Q: What chemical problem does this site on the molybdopterin synthase catalytic subunit of Oceanococcus atlanticus pose for a nanobody?

Target: MEADMHLTHNAIALEPLLASTSNACGASLLFTGTVREHNEGRPVNGMRYTAHEPLAEKALAEICREAEQQFAVATCHIVHRLGELRLGDISVAIVVHSAHRAAAYEASRFAIEALKARVPIFKQEFYTDGDARYLDGQTLDAAL

Starting binder: EVQLVESGGGLVQAGGSLRLSCVASGIGADLVAVAWYRQPPGNERDWVATIFRGLKYYADSVKGRFTVSRDNAKNTLYLQMNSLEPEDTATYYCWDVRKQIWGQGTLVTVSS

Structure prediction before any mutation:
Amino acid sequence: MEADMHLTHNAIALEPLLASTSNACGASLLFTGTVREHNEGRPVNGMRYTAHEPLAEKALAEICREAEQQFAVATCHIVHRLGELRLGDISVAIVVHSAHRAAAYEASRFAIEALKARVPIFKQEFYTDGDARYLDGQTLDAAL
Amino acid sequence: EVQLVESGGGLVQAGGSLRLSCVASGIGADLVAVAWYRQPPGNERDWVATIFRGLKYYADSVKGRFTVSRDNAKNTLYLQMNSLEPEDTATYYCWDVRKQIWGQGTLVTVSS
């Protein structure tokens, strides 16, 4: 049980994130990102996330701290999954616990936008034409 | 078929300096997510230094002694290593995080 870990190669456990609240909090907000099918003439089979892990851990921790301080929420925590993910797998989870709901929405939006703008986590999509592994057509997301 | 090629390694006495270079070449080559790592003899590869989004980051063990920089026109990442210590002896690699590509490495040996 490592509550301050921000990167994992395992499936993200949502129950501990939601249970981390306290009696001082009247609101909890959970955002999840999932791997979805991309049907643009070619089926997307899955996704791989890679990261500069030392920097990504540090950046995610900083974003969480900033969200807690700027929006006065009790908890903002981010966990991002790395490695190969299948359709429907959760790639990222953000939990916010706060006294009231307005701050939770603001903190959650700040966290996901800061993550996409600052954190060196990279996405590769897999396209399949009969092979269930690393197929051609990999395209790295060039927007960092 | 992006390639990363390191150079500049060699034998140096403790307290000395070396500058390493990492040239990225091939279709789609860039330095967006390229970092310096090192592998001491018989050990795992350890992160050393990175430039990401204009900011420079260092492992604690090299902070203050090493400086990472880049020249985008030459598609080259540099590592200036000062005040070298015997524990800095390692093969130094560039690693592209997005493309999962390692360079061949350049050996740095620091003698006491």

A: The binder must cover the target's nonpolar Leu55, Pro120 and Phe122 while accommodating His52 and polar backbone groups. All structures and outcomes here are computed predictions, not measurements. Numbering is sequential along each chain, with no antibody scheme, and a mutant replaces the parent sequence only if predicted to be better.

Q: Does F52Y with Y57L leave affinity intact?

A: No, predicted affinity drops sharply. In the parent's CDR2, Phe52 rests on target Val119 and Pro120, and Tyr57 on target Leu55. With a hydroxyl added to one ring and the other ring removed, the binder has no reliable placement.

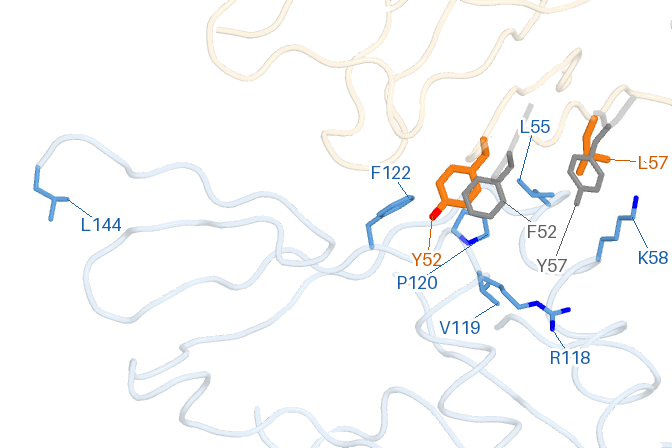
F52Y and Y57L, old side chains gray and new ones orange, with target residues including Leu55, Val119 and Pro120 in blue. Dashes in these pictures mark polar contacts in a single prediction; some don't hold up in repeat predictions, and the text doesn't count them.

Q: Is L55Y with Y57F a gain-of-affinity pair?

A: No, it greatly reduces predicted affinity. Binder Leu55 has no steady contact to lose, while Tyr57 touches the target's Leu55. No dependable pose emerges to show which mutation is responsible.

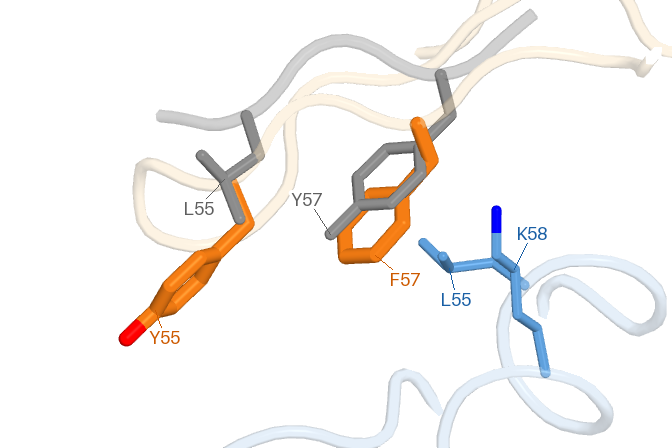
L55Y and Y57F with target Leu55 and Lys58.

Q: Would A35Y with R98K bind any differently?

A: Yes, far more weakly in the prediction, with no settled pose. Binder Ala35 grazes target His52, and Arg98 lies against target Phe122. Lysine keeps the charge, but tyrosine may overfill alanine's space.

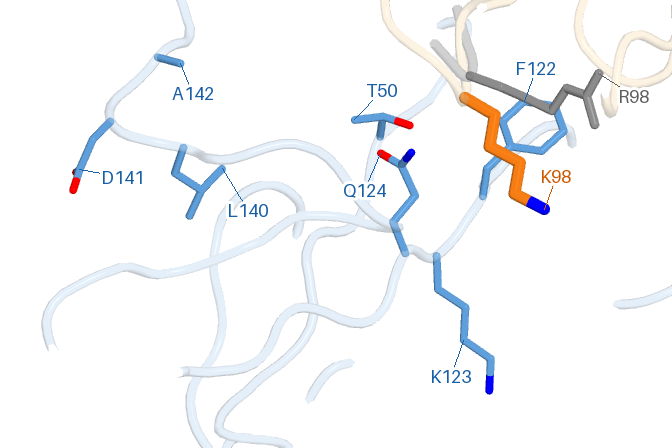
R98K near target Phe122 and Gln124.

Q: Does the nanobody bind better with V97L and R98K?

A: No, it is predicted to bind much worse, and its placement is uncertain. Val97 in CDR3 hydrogen-bonds through its backbone to target Thr50 and nestles against Ala51, His52 and Phe122. The longer leucine might disturb that fit, though R98K could also contribute.

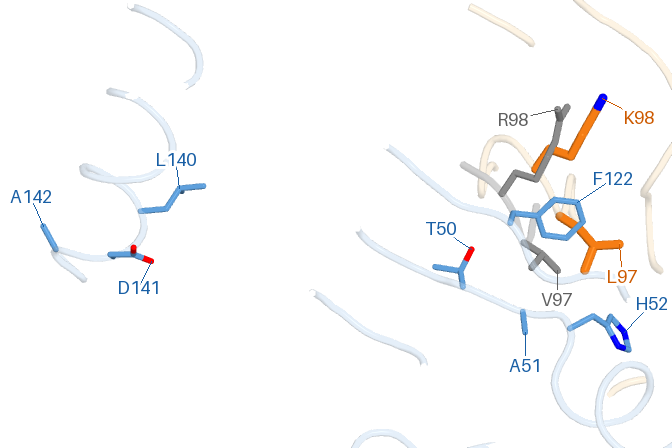
V97L and R98K with target Thr50, His52 and Phe122.

Q: Does R53L with Y57W favor or disfavor binding?

A: It strongly disfavors modelled binding, leaving no clear pose. Leucine cannot reproduce a side-chain hydrogen bond from binder Arg53 to the backbone of target Ala117, and tryptophan may crowd target Leu55.

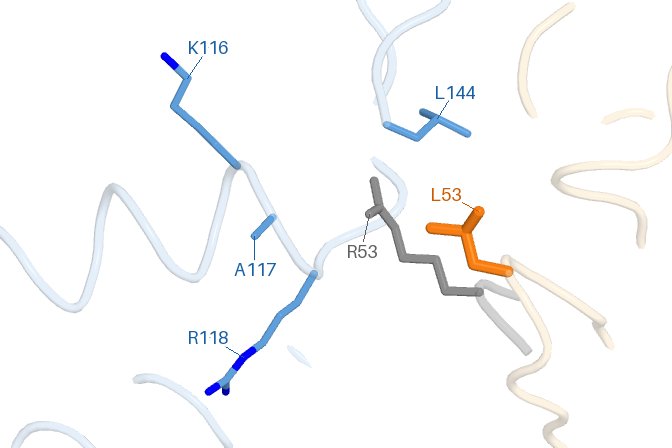
R53L overlaid on the parent pose, near target Ala117 and Leu144.

Q: Gain, loss or no change from R53F with V97W?

A: A large predicted loss, without a trustworthy pose. Phenylalanine offers no side-chain donor for target Ala117, and tryptophan is probably too big for valine's place by target His52 and Phe122.

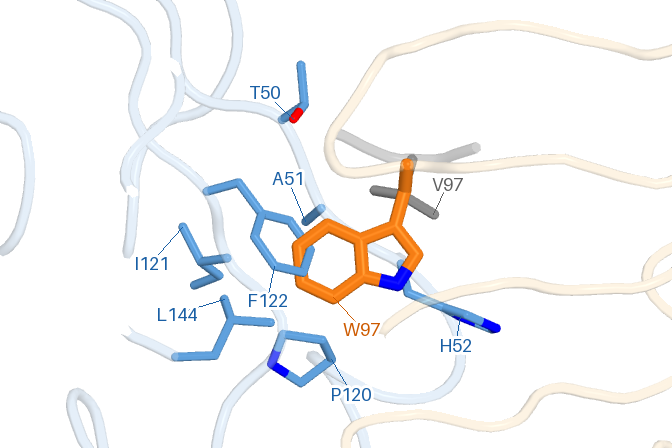
V97W overlaid on the parent pose, among target Ala51, His52 and Phe122.

Q: Does affinity survive F52R with W95L?

A: No, computed affinity falls steeply and the pose is unresolved. Arginine brings charge to nonpolar target Val119 and Pro120, which may be costly. Binder Trp95 only brushes target Ala51, so contacts say little about its role.

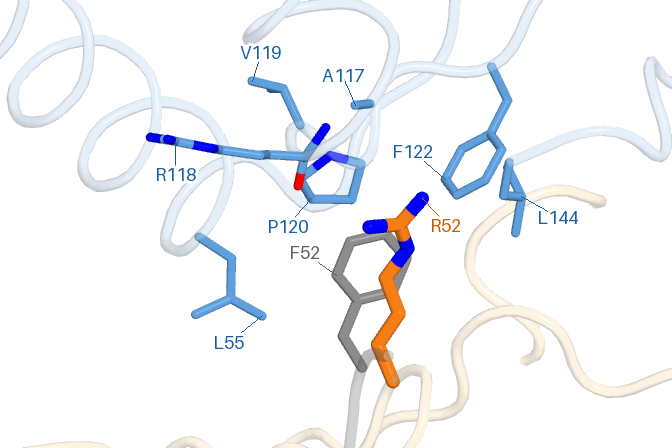
F52R overlaid on the parent pose, near target Val119 and Pro120.

Q: Is L55Y with K56L a gain-of-affinity change?

A: No, it reduces predicted affinity. Neither position steadily touches the target before or after, yet the pose shifts and binder Val97 loses its bond to target Thr50 and its contact with Ala51. The effect seems indirect.

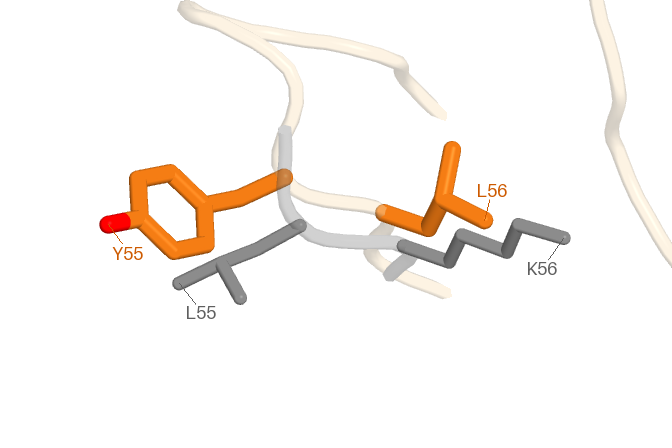
L55Y and K56L, with the parent overlaid on the new pose and no target residue close enough to draw.

Q: Would R53K with R98I bind differently from the parent sequence?

A: Yes, more strongly by prediction, so this mutant becomes the parent sequence. Lys53 keeps the bond to target Ala117 but gives up contact with Leu144. Ile98 still meets target Phe122, now touches Gln124, and hydrogen-bonds through its backbone to Arg48 and Gln124. A compact, branched side chain may seat CDR3 better against the target's strands, although neither mutation is tested alone.

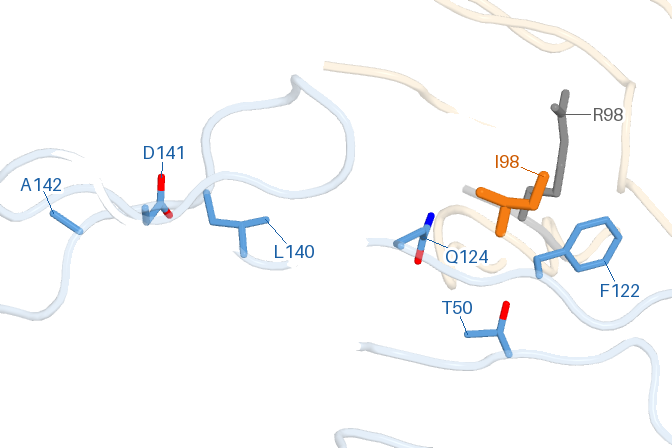
R98I beside target Phe122 and Gln124.

Q: Is binding better with F52Y and I98Y?

A: No, it is predicted to be far worse. Tyr52 trades target Val119 and Phe122 for Leu55. Tyr98 bonds to the backbone of target Asp136 and Gly137, but the bonds to Arg48 and Gln124 vanish, as does binder Val97's bond to Thr50. The new contacts apparently cannot compensate.

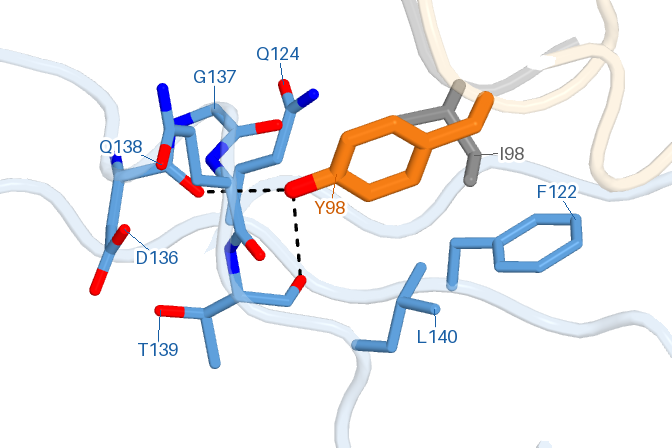
I98Y with target Phe122, Asp136, Gly137 and Gln138.

Q: Is binding favored or disfavored by T50Y with Q100N?

A: Heavily disfavored in the prediction, with no credible pose. Binder Thr50 bonds to target His52 and touches Leu55, where tyrosine may not fit. Shortening binder Gln100 could also cost its contact with the target's Thr50.

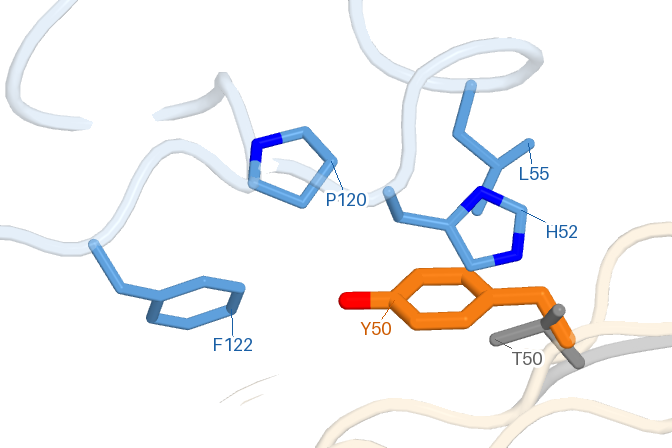
T50Y overlaid on the parent pose, near target His52 and Leu55.

Q: Gain, loss or no change from Y57I with Q100R?

A: A large computed loss, and the placement becomes unreliable. Isoleucine removes the ring lying on target Leu55, while arginine adds length and charge beside target Thr50. Either could matter.

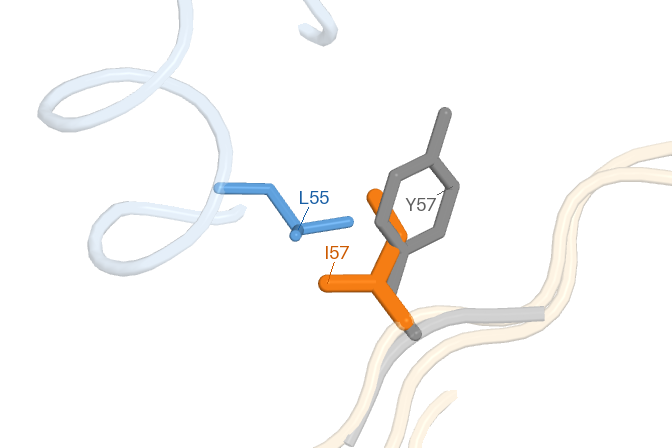
Y57I overlaid on the parent pose, beside target Leu55.

Q: Do F52T and K53P leave affinity intact?

A: No, expected affinity drops greatly. Thr52 retains only target Phe122, and Pro53, which cannot donate a hydrogen bond, loses target Ala117. Binder Ile98 also loses its bond to Arg48, and new contacts with target Arg118 and His52 seem insufficient repayment.

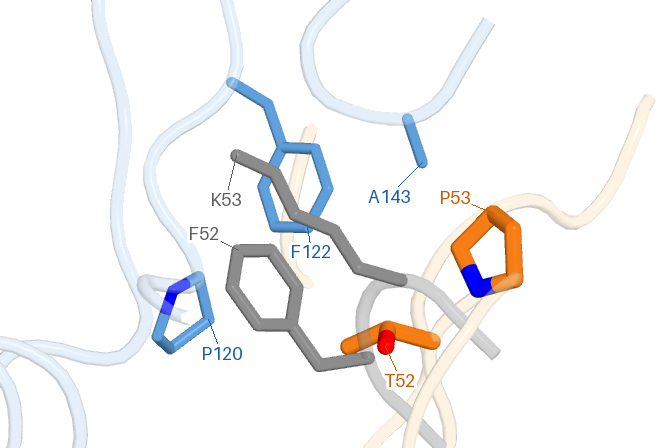
F52T and K53P, with the parent overlaid on the new pose, near target Pro120 and Phe122.

Q: Does F52Y with V97E count as a gain of affinity?

A: No, predicted affinity is much lower, with no firm pose. Glutamate would probably bury a charge where valine meets target Ala51 and Phe122, and Tyr52 again adds a hydroxyl near target Pro120.

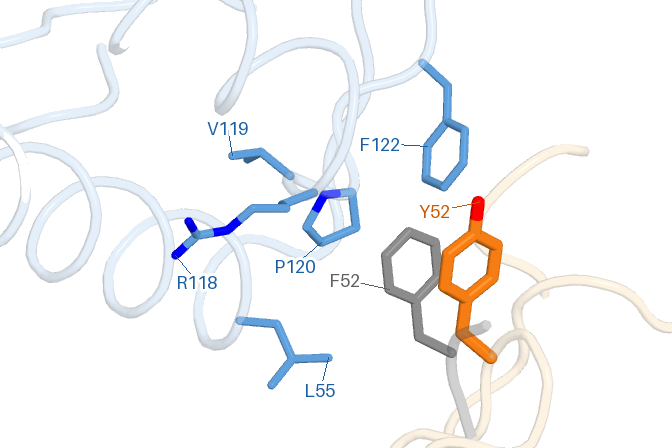
F52Y overlaid on the parent pose, near target Val119, Pro120 and Phe122.

Q: Would Y57Q with V97Q bind any differently?

A: Yes, much more weakly as modelled, and in no definite orientation. Flexible, polar glutamines are plausibly poor replacements for the ring on target Leu55 and the valine against target Phe122.

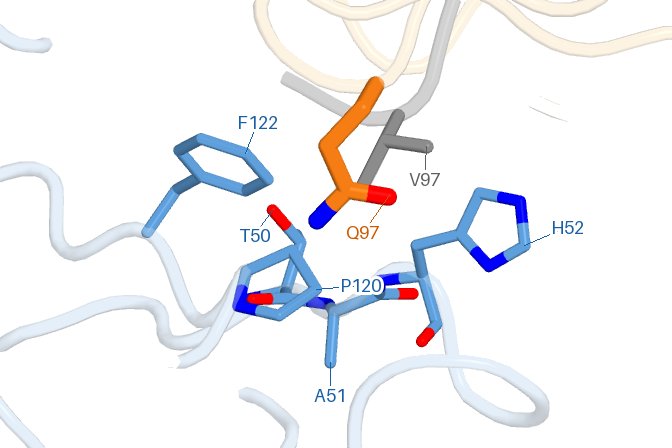
V97Q overlaid on the parent pose, among target Thr50, His52 and Phe122.

Q: Does the nanobody bind better with T50A and Y57F?

A: Yes, it is predicted to bind better, and both mutations join the parent sequence. Ala50 only skims target Leu55, while Phe57 stays against it. The pose shifts, and target His52 loses its hydrogen bonds from binder positions 50 and 47. Binder Phe52 exchanges target Val119 for His52 and Leu55, and Lys53 bonds to the backbone of Lys116 instead of Ala117. The smaller alanine may make room for this repacking, but the credit belongs to the pair.

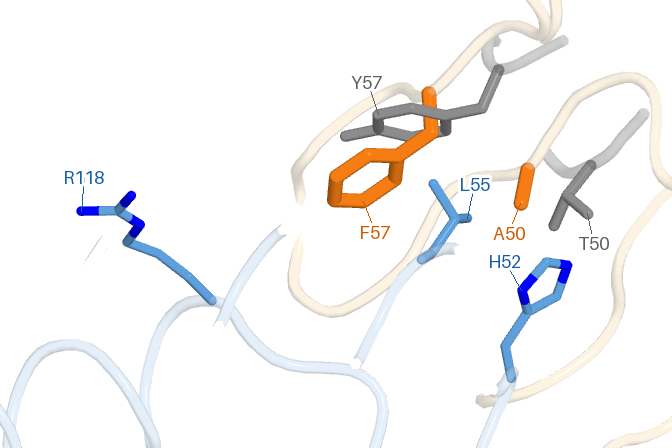
T50A and Y57F with target His52, Leu55 and Arg118.

Q: Does A35W with K53E favor or disfavor binding?

A: It severely disfavors predicted binding, and no convincing pose remains. Binder Lys53 donates hydrogen bonds to the backbone of target Lys116 and Val119, which glutamate cannot do. Tryptophan may also crowd target His52.

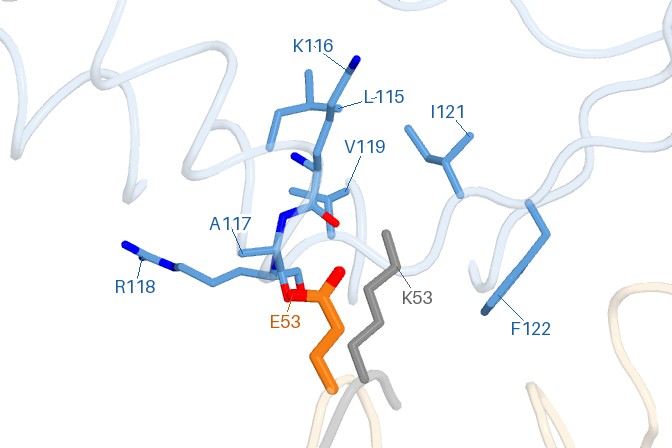
K53E overlaid on the parent pose, near target Lys116, Ala117 and Val119.

Q: Which design is best overall?

A: The one carrying T50A, R53K, Y57F and R98I. It is predicted to bind far better than the start, with moderate confidence in its interface.

Final binder: EVQLVESGGGLVQAGGSLRLSCVASGIGADLVAVAWYRQPPGNERDWVAAIFKGLKFYADSVKGRFTVSRDNAKNTLYLQMNSLEPEDTATYYCWDVIKQIWGQGTLVTVSS

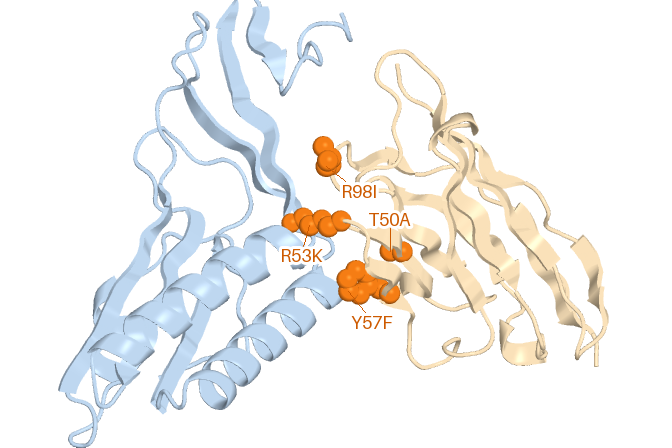
The final complex, target pale blue and binder pale orange, with side chains that differ from the start as orange spheres.

Q: What does this target want from a binder?

A: The predictions favor nonpolar packing secured by hydrogen bonds involving backbone. In CDR3, compact, branched Val97 and Ile98 cover target Phe122 while their backbones bond to Thr50 and Arg48. Aromatic binder residues Trp47, Phe52 and Phe57 gather around target Leu55, with a small residue at binder position 50. Binder Lys53 offers a positive donor to the carbonyls at the end of the target's helix.

Since the mutations come in pairs, what to avoid is an inference: bulk at binder positions 35, 50 and 97, added polarity at 52 and 97, nonaromatic or oversized residues at 57, tyrosine at 55 or 98, and loss of the positive side chain at 53.